# Editing a helical minibinder against a lipoyl-binding domain

The target was a lipoyl-binding domain-containing protein from Lentilactobacillus senioris, possibly a single domain of it: MNEVDGVTTIGLSQTGRDEFGNISFATLPKVDSTLAEGDTLLNIEADKAVSDLATPIAGKVIEINQELKANPDLLNSDDQGISWIAKIKA

The starting design was a 93-residue minibinder: SKKAARKRLQALLRQHRKLLKAKIKELVDKYSLKELEKILFSMFEDFLKKNGIDENSEDEDVKDAVEGTRNFIKYQLKKVKEEKAERAKKRNQ

A model of the two together, with the target as the first chain:
């Protein structure tokens, strides 16, 4: 997680990617929605598991990685500039 | 509620994605990529009709779910293409 001016960028850890296997589908959060602690940030479908991933912080979703809508495969990348999911403002 | 309706839609489409994956596994060695593509998108179109899901809906939940499943099909076909190419290499060794 990186925070700039109260905005935190959320992505998957490598440990999470290893547990899921190849990710083939994701349901992304809506821009402008507000998430409470423990709310689902995204749902993913992968070779080893289907998982609802909770937000690590509460706040408003101000941006999502729109490329993930067409290319969920980007979530499989170790490069956080490619695989980031959402930006949340607390 | 709208939250409950969204969850029902996602569950319905998740079940369909499981069926699409099973169909791919059944057919991958029997059909060309072009034929498999037609079969999978036809299955999805029939599914949408049978479940009353409007693929041209202005509802963002419906739009995202339909497009997400179309992209899922494209991704699965890409994986099939890669797997077929890899198997062809091994047969030529």
């Amino acid at each position: 997680m990186n925070e700039v001016d109260g905005v935190t960028t959320i992505g998957l850890s490598q440990t999470g990617r290893d547990e899921f296997g190849n990710i083939s589908f994701a349901t992304l959060p809506k821009v402008d929605s507000t998430l409470a602690e423990g709310d689902t940030l995204l749902n993913i479908e992968a070779d080893k598991a289907v998982s609802d991933l909770a937000t690590p912080i509460a706040g408003k979703v101000i941006e999502i990685n729109q490329e993930l809508k067409a290319n969920p495969d980007l979530l499989n990348s170790d490069d956080q500039g490619i695989s980031w999911i959402a930006k949340i403002k607390a | 509620s709208k939250k409950a309706a969204r969850k029902r839609l996602q569950a319905l489409l998740r079940q369909h994605r499981k069926l699409l994956k099973a169909k791919i596994k059944e057919l991958v060695d029997k059909y060309s990529l072009k034929e498999l593509e037609k079969i999978l998108f036809s299955m999805f179109e029939d599914f949408l009709k049978k479940n009353g899901i409007d693929e041209n809906s202005e509802d963002e939940d419906v739009k995202d779910a339909v497009e997400g499943t179309r992209n899922f099909i494209k991704y699965q076909l890409k994986k099939v293409k890669e797997e077929k190419a890899e198997r062809a290499k091994k047969r030529n060794q």

The target site comprised strand residues (S24, F25, T27, N43, E45, A46, V50), helical residues (K69, A70, P72, D73) and loop residues (I23, K30, N71). All structures and outcomes were computed by structure prediction, not measured. Each design was made from, and compared with, the best so far, called the working design. Edits always refer to the binder, which initially could not be placed on the target with confidence.

## R6→Y + D64→E + T69→V

R6→Y in helix 1, with D64→E and T69→V in helix 3, was predicted to be tolerated, without gain. The binding mode remained uncertain, so no contacts could be interpreted, and the start was retained.

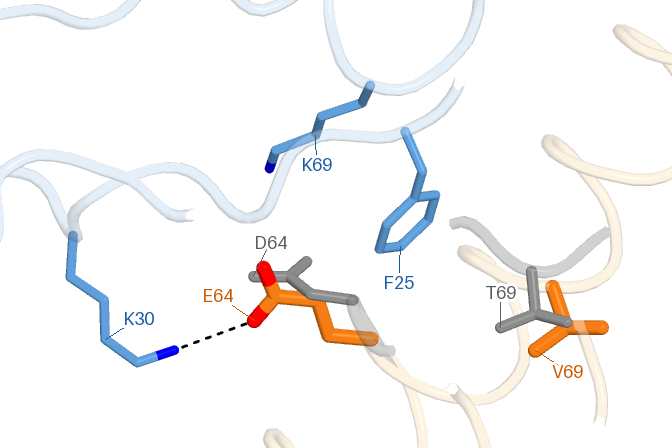
D64→E and T69→V near target F25, K30 and K69, with old side chains gray, new ones orange and target residues blue. Here and below, any dashes link polar atoms that lie close in one sampled model; only those that persist from model to model count as bonds in the text.

## Q10→N + R17→K + K78→R

Predicted affinity was lower after Q10→N and R17→K in helix 1 and K78→R in helix 3. All three preserved charge, and with neither complex reliably modelled, the decline had no structural explanation. The edits were dropped.

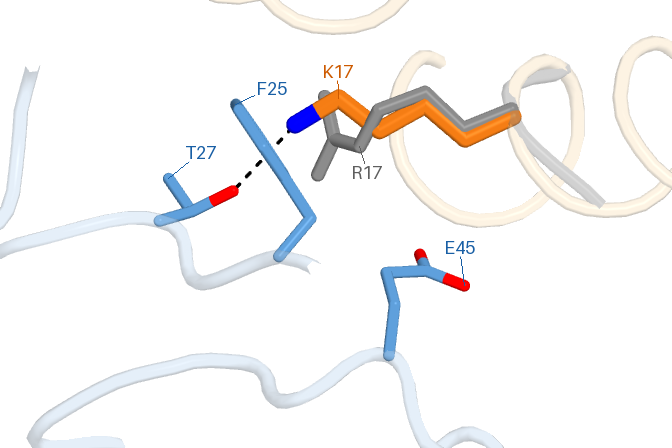
R17→K near target F25, T27 and E45, with the old binder overlaid on the new pose.

## R6→Y + F41→Y + Y75→F

R6→Y, F41→Y and Y75→F, one in each helix, left predicted binding about the same and were not kept. A pose did emerge, in which binder F75 lay against target S24 and D73, while neither new tyrosine made lasting contact.

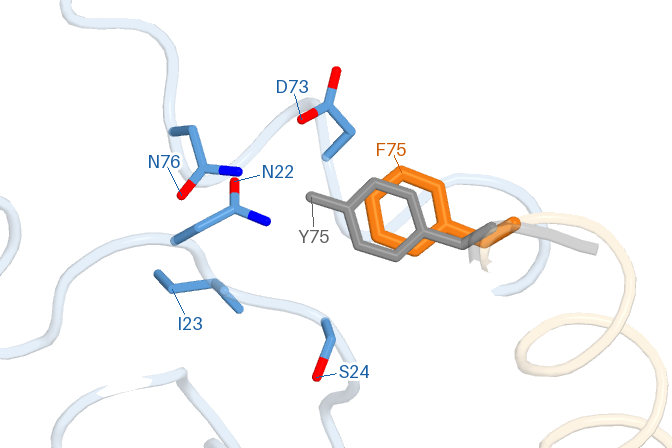
Y75→F beside target N22, I23, S24, D73 and N76.

## Y75→F + E86→A

Y75→F and E86→A, both in helix 3, were predicted to be neutral. Removing a hydroxyl and a negative charge did not settle the binder's placement, and the start remained the working design.

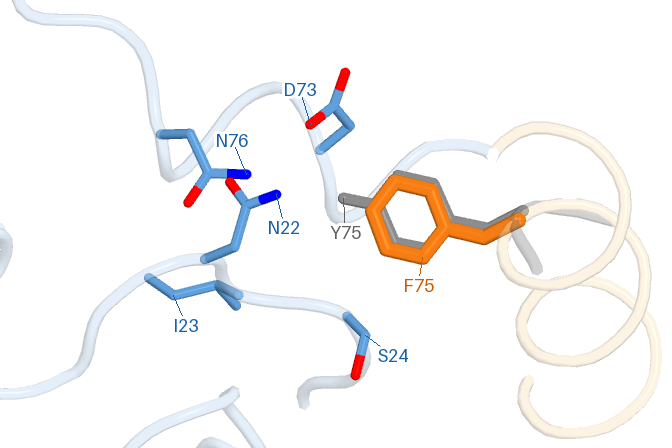
Y75→F with target N22, I23, S24, D73 and N76.

## R14→Q

R14→Q, alone in helix 1, was predicted to improve binding and became the working design. Where the arginine had no reliable placement, Q14 hydrogen-bonded to target N43 and E45 and packed against E45. A shorter amide, able to both donate and accept hydrogen bonds, probably fitted this polar strand surface better.

The pose also showed salt bridges from binder R17, K21, D61 and D64 to target E45, D47, K30 and K69, respectively.

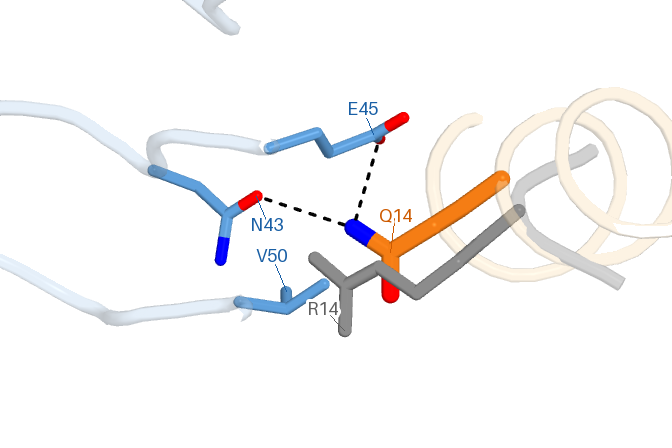
R14→Q facing target N43, E45 and V50.

## Q14→L + F72→I

Q14→L with F72→I was predicted to be severely damaging and was rejected. Leucine could not reproduce the hydrogen bonds of Q14, and isoleucine removed the helix 3 aromatic ring that had rested on target S24 and F25. Either loss might explain why the pose became uncertain.

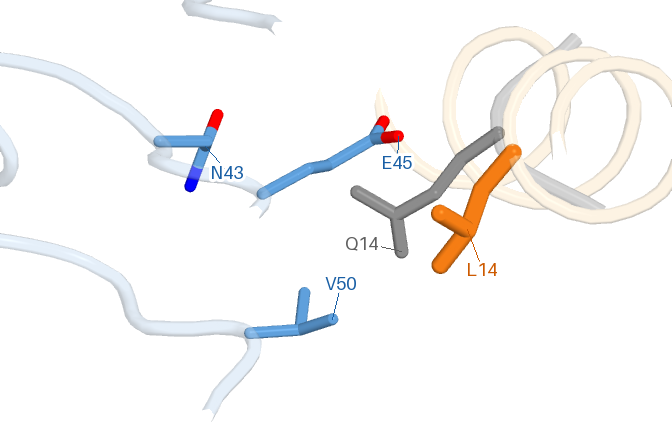
Q14→L near target N43, E45 and V50.

## D64→E + A65→L + Y75→F

The helix 3 edits D64→E, A65→L and Y75→F were predicted to impair binding and were discarded. Binder D64 had paired with target K69, while Y75 had hydrogen-bonded to target N22 and D73 and packed on S24 and D73. A65 had made no stable contact. The variant could not be placed reliably, and the effects of a longer acid, added bulk and a missing hydroxyl were inseparable.

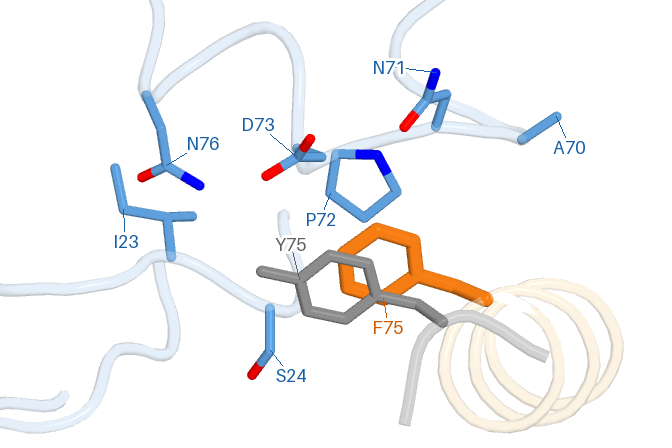
Y75→F among target I23, S24, A70, N71, P72, D73 and N76.

## Q14→L + R17→I + D61→K

With Q14→L, R17→I and D61→K, predicted affinity was far lower, and the working design stood. Binder Q14 and R17 had both engaged target E45, with R17 also lying against F25. Their hydrophobic replacements offered the acid no polar partner. In helix 3, K61 put a positive charge where an aspartate had attracted target K30. Any of these changes could have cost the design its defined pose.

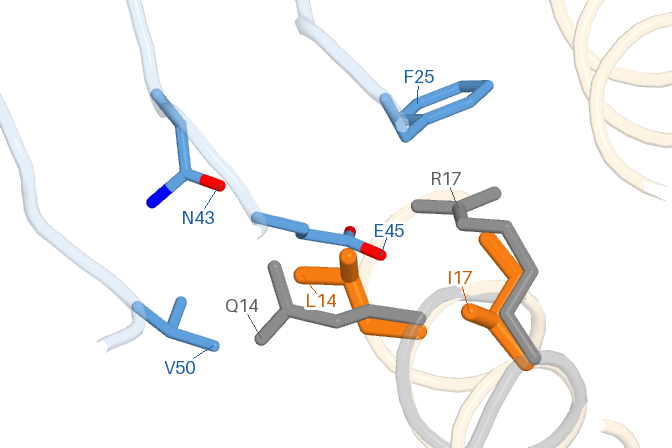
Q14→L and R17→I near target F25, N43, E45 and V50, with the variant overlaid on the earlier pose.

## Q15→E

Q15→E was predicted to be tolerated but brought no advantage and was not adopted. Although next to Q14 in helix 1, neither side chain consistently reached the target, which probably explained why the added charge mattered little.

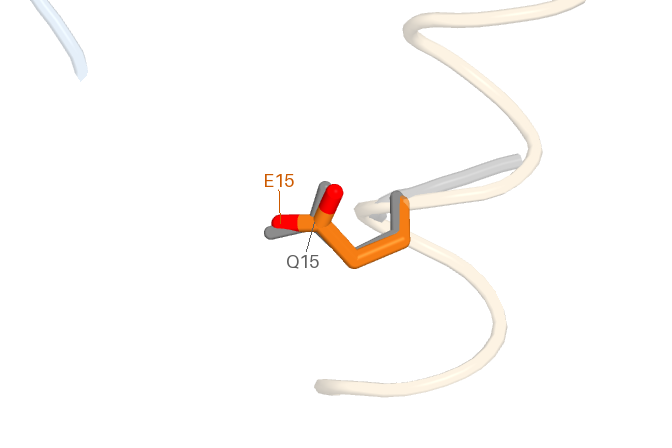
Q15→E, with no target residue close enough to draw.

## R6→A + R17→Q

The design carrying R6→A and R17→Q was predicted to bind much worse and was set aside. Binder R6 had hydrogen-bonded to the backbone of target L28 and packed against K30, despite their like charges. R17 had bridged to target E45 and covered F25. Alanine lacked the reach and glutamine the charge to preserve these interactions, and no dependable pose remained.

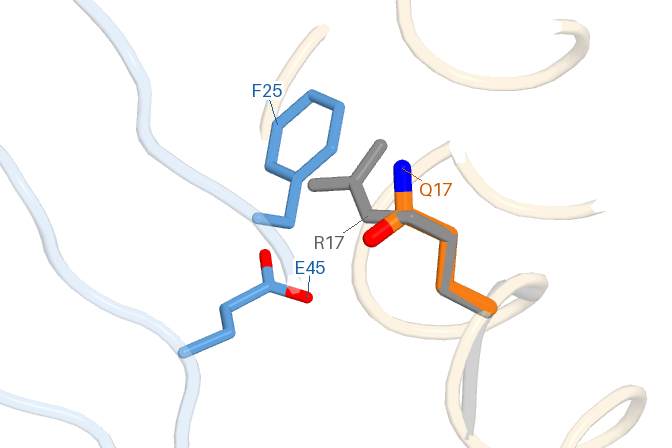
R17→Q near target F25 and E45, with the variant overlaid on the earlier pose.

## D64→Y

D64→Y was predicted to be damaging and was not carried forward. The tyrosine hydrogen-bonded to the backbone of target A26 and L28 and packed against T27 and K69, but gave up the salt bridge to K69. Charge pairing here therefore seemed more valuable than the new contacts of a bulky ring.

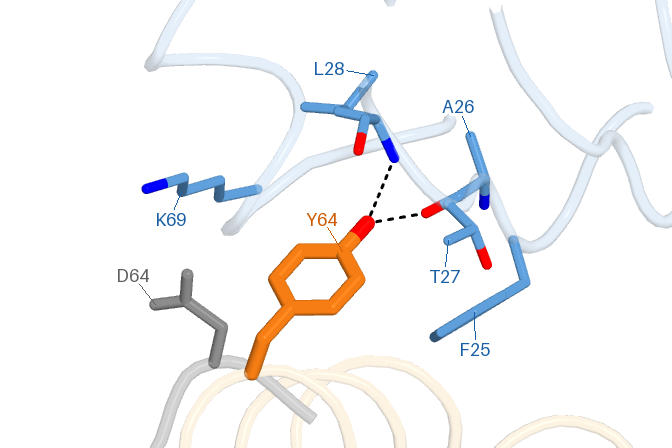
D64→Y beside target F25, A26, T27, L28 and K69.

## Q14→R + G68→Y + N71→E

Q14→R, G68→Y and N71→E together were predicted to impair binding and were rejected. The first reversed the earlier beneficial edit. In helix 3, G68 had only grazed target F25, where a tyrosine might crowd the interface. Binder N71 had touched target A70 and hydrogen-bonded to the K69 backbone, and glutamate lacked its side-chain donor. The new pose was too uncertain to distinguish these explanations.

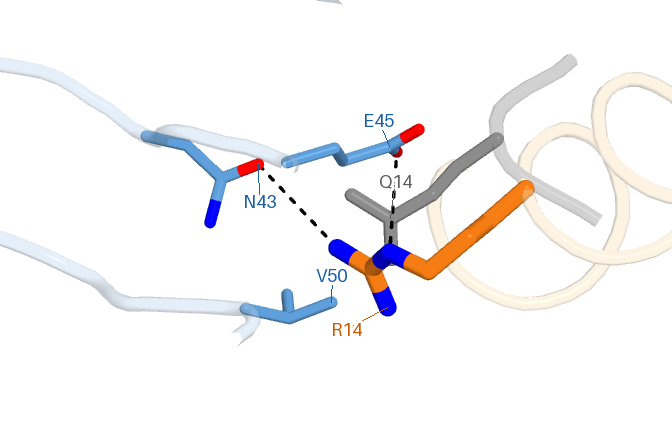
Q14→R near target N43, E45 and V50.

## Q14→Y + K21→Q

Predicted affinity was lower with Q14→Y and K21→Q in helix 1, so neither was kept. A rigid ring replaced the amide that had bonded to target N43 and E45, and neutral Q21 could not form the salt bridge to target D47. The binder's placement became unclear, with either edit a plausible cause.

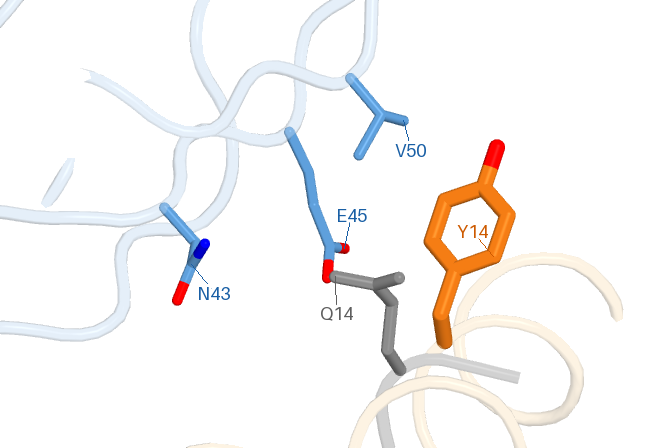
Q14→Y near target N43, E45 and V50.

## L20→Q + T69→Q

L20→Q in helix 1 and T69→Q in helix 3 were predicted to be advantageous, giving a new working design. Neither glutamine held a target contact. L20 had made none either, and T69 had merely brushed target F25.

Elsewhere, binder K21 gained a hydrogen bond to target S24, D64 a salt bridge to K30, and Y75 packing against P72, while binder R6 lost its contacts with L28 and K30. The benefit may have come indirectly, from a shift in how the helices sat.

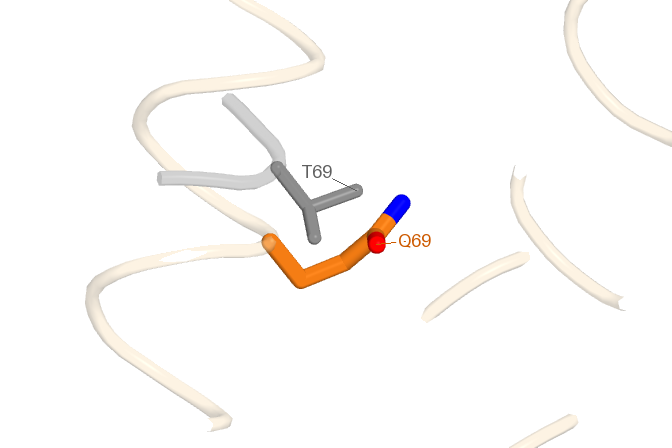
T69→Q, with no target residue near enough to show.

## R17→K + K21→R + Q76→K

R17→K, K21→R and Q76→K were predicted to impair binding greatly and were discarded. Binder R17 had engaged target F25 and E45, K21 had hydrogen-bonded to S24, and Q76 in helix 3 had skimmed S24. The pose became unreliable although positions 17 and 21 stayed positive. Lysine may have been a poor substitute for arginine's flat guanidinium group, but the other edits could also have been responsible.

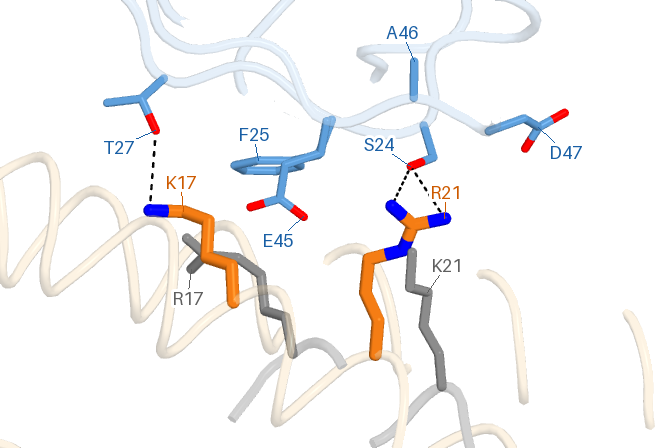
R17→K and K21→R near target S24, F25, T27, E45, A46 and D47.

## K74→Q + Y75→F + K78→R

With K74→Q, Y75→F and K78→R in helix 3, predicted affinity was far higher, and this became the working design. Binder F75 kept the tyrosine's packing against target S24, N71, P72 and D73, without its hydrogen bond to D73. R78 retained the lysine's hydrogen bond to target N71 and added one to the A70 backbone, plausibly because guanidinium spreads its donors more widely. Position 74 made no persistent contact before or after.

No single edit could be credited. Y75→F and K78→R had each appeared in designs that did not improve, suggesting that context mattered.

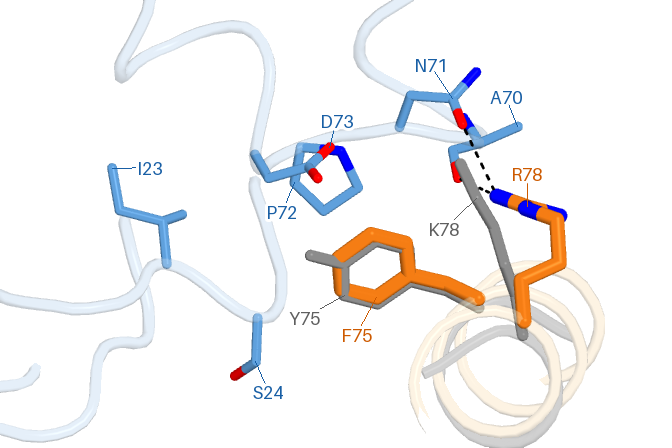
Y75→F and K78→R against target I23, S24, A70, N71, P72 and D73.

## K7→E + Q76→M + K81→A

The design with K7→E, Q76→M and K81→A was predicted to bind better and was adopted. Positions 7 (helix 1) and 81 (helix 3) remained without stable target contacts, and M76, like the glutamine, only grazed target S24. Elsewhere, binder Q14 regained a hydrogen bond to target E45, and D61 a salt bridge to K30. The edited residues' own contacts did not explain the gain.

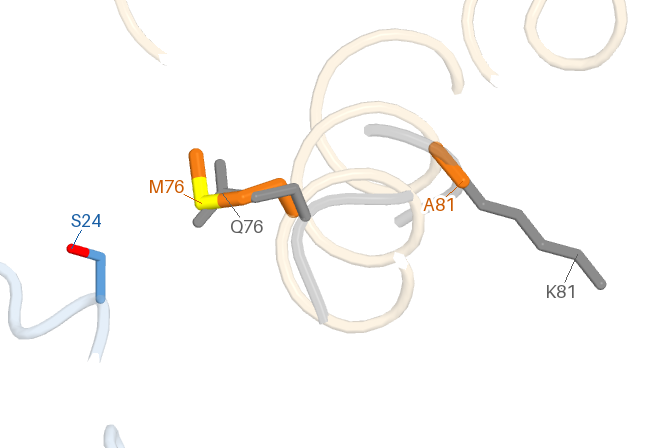
Q76→M and K81→A, shown with target S24.

## The final design and the target's preferences

This last design was the best overall, with a confidently modelled interface and far higher predicted affinity than the start. It carried K7→E + R14→Q + L20→Q + T69→Q + K74→Q + Y75→F + Q76→M + K78→R + K81→A.

Its sequence was: SKKAARERLQALLQQHRKLQKAKIKELVDKYSLKELEKILFSMFEDFLKKNGIDENSEDEDVKDAVEGQRNFIQFMLRKVAEEKAERAKKRNQ

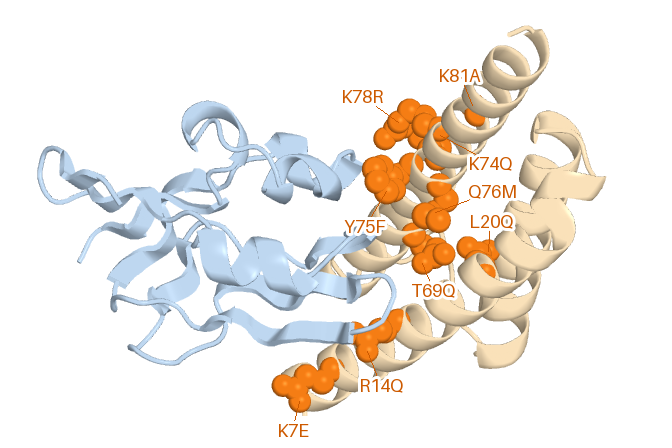
The final complex, with the target pale blue, the binder pale orange and side chains that differ from the start as orange spheres.

On helix 1, the predictions favored a compact amide at position 14, hydrogen-bonding to target E45 and packing on V50. Beside it they favored R17, reaching E45 and F25, and K21, bonding to S24.

On helix 3, they favored aspartates at 61 and 64 opposite target K30, and phenylalanines at 72 and 75 against target S24 and F25 and the N71–D73 stretch. Binder N71 packed against target K69 and A70, R78 donated hydrogen bonds to target A70 and N71, and K79 paired with target D73, although K79 was never varied.

The predictions argued against arginine at position 14 and tyrosine at 64, the two interface choices isolated by single edits. Less certainly, since other edits accompanied them, they disfavored hydrophobic or aromatic residues at 14, any tested replacement of R17, a positive charge at 61, bulk at 68 and loss of the ring at 72.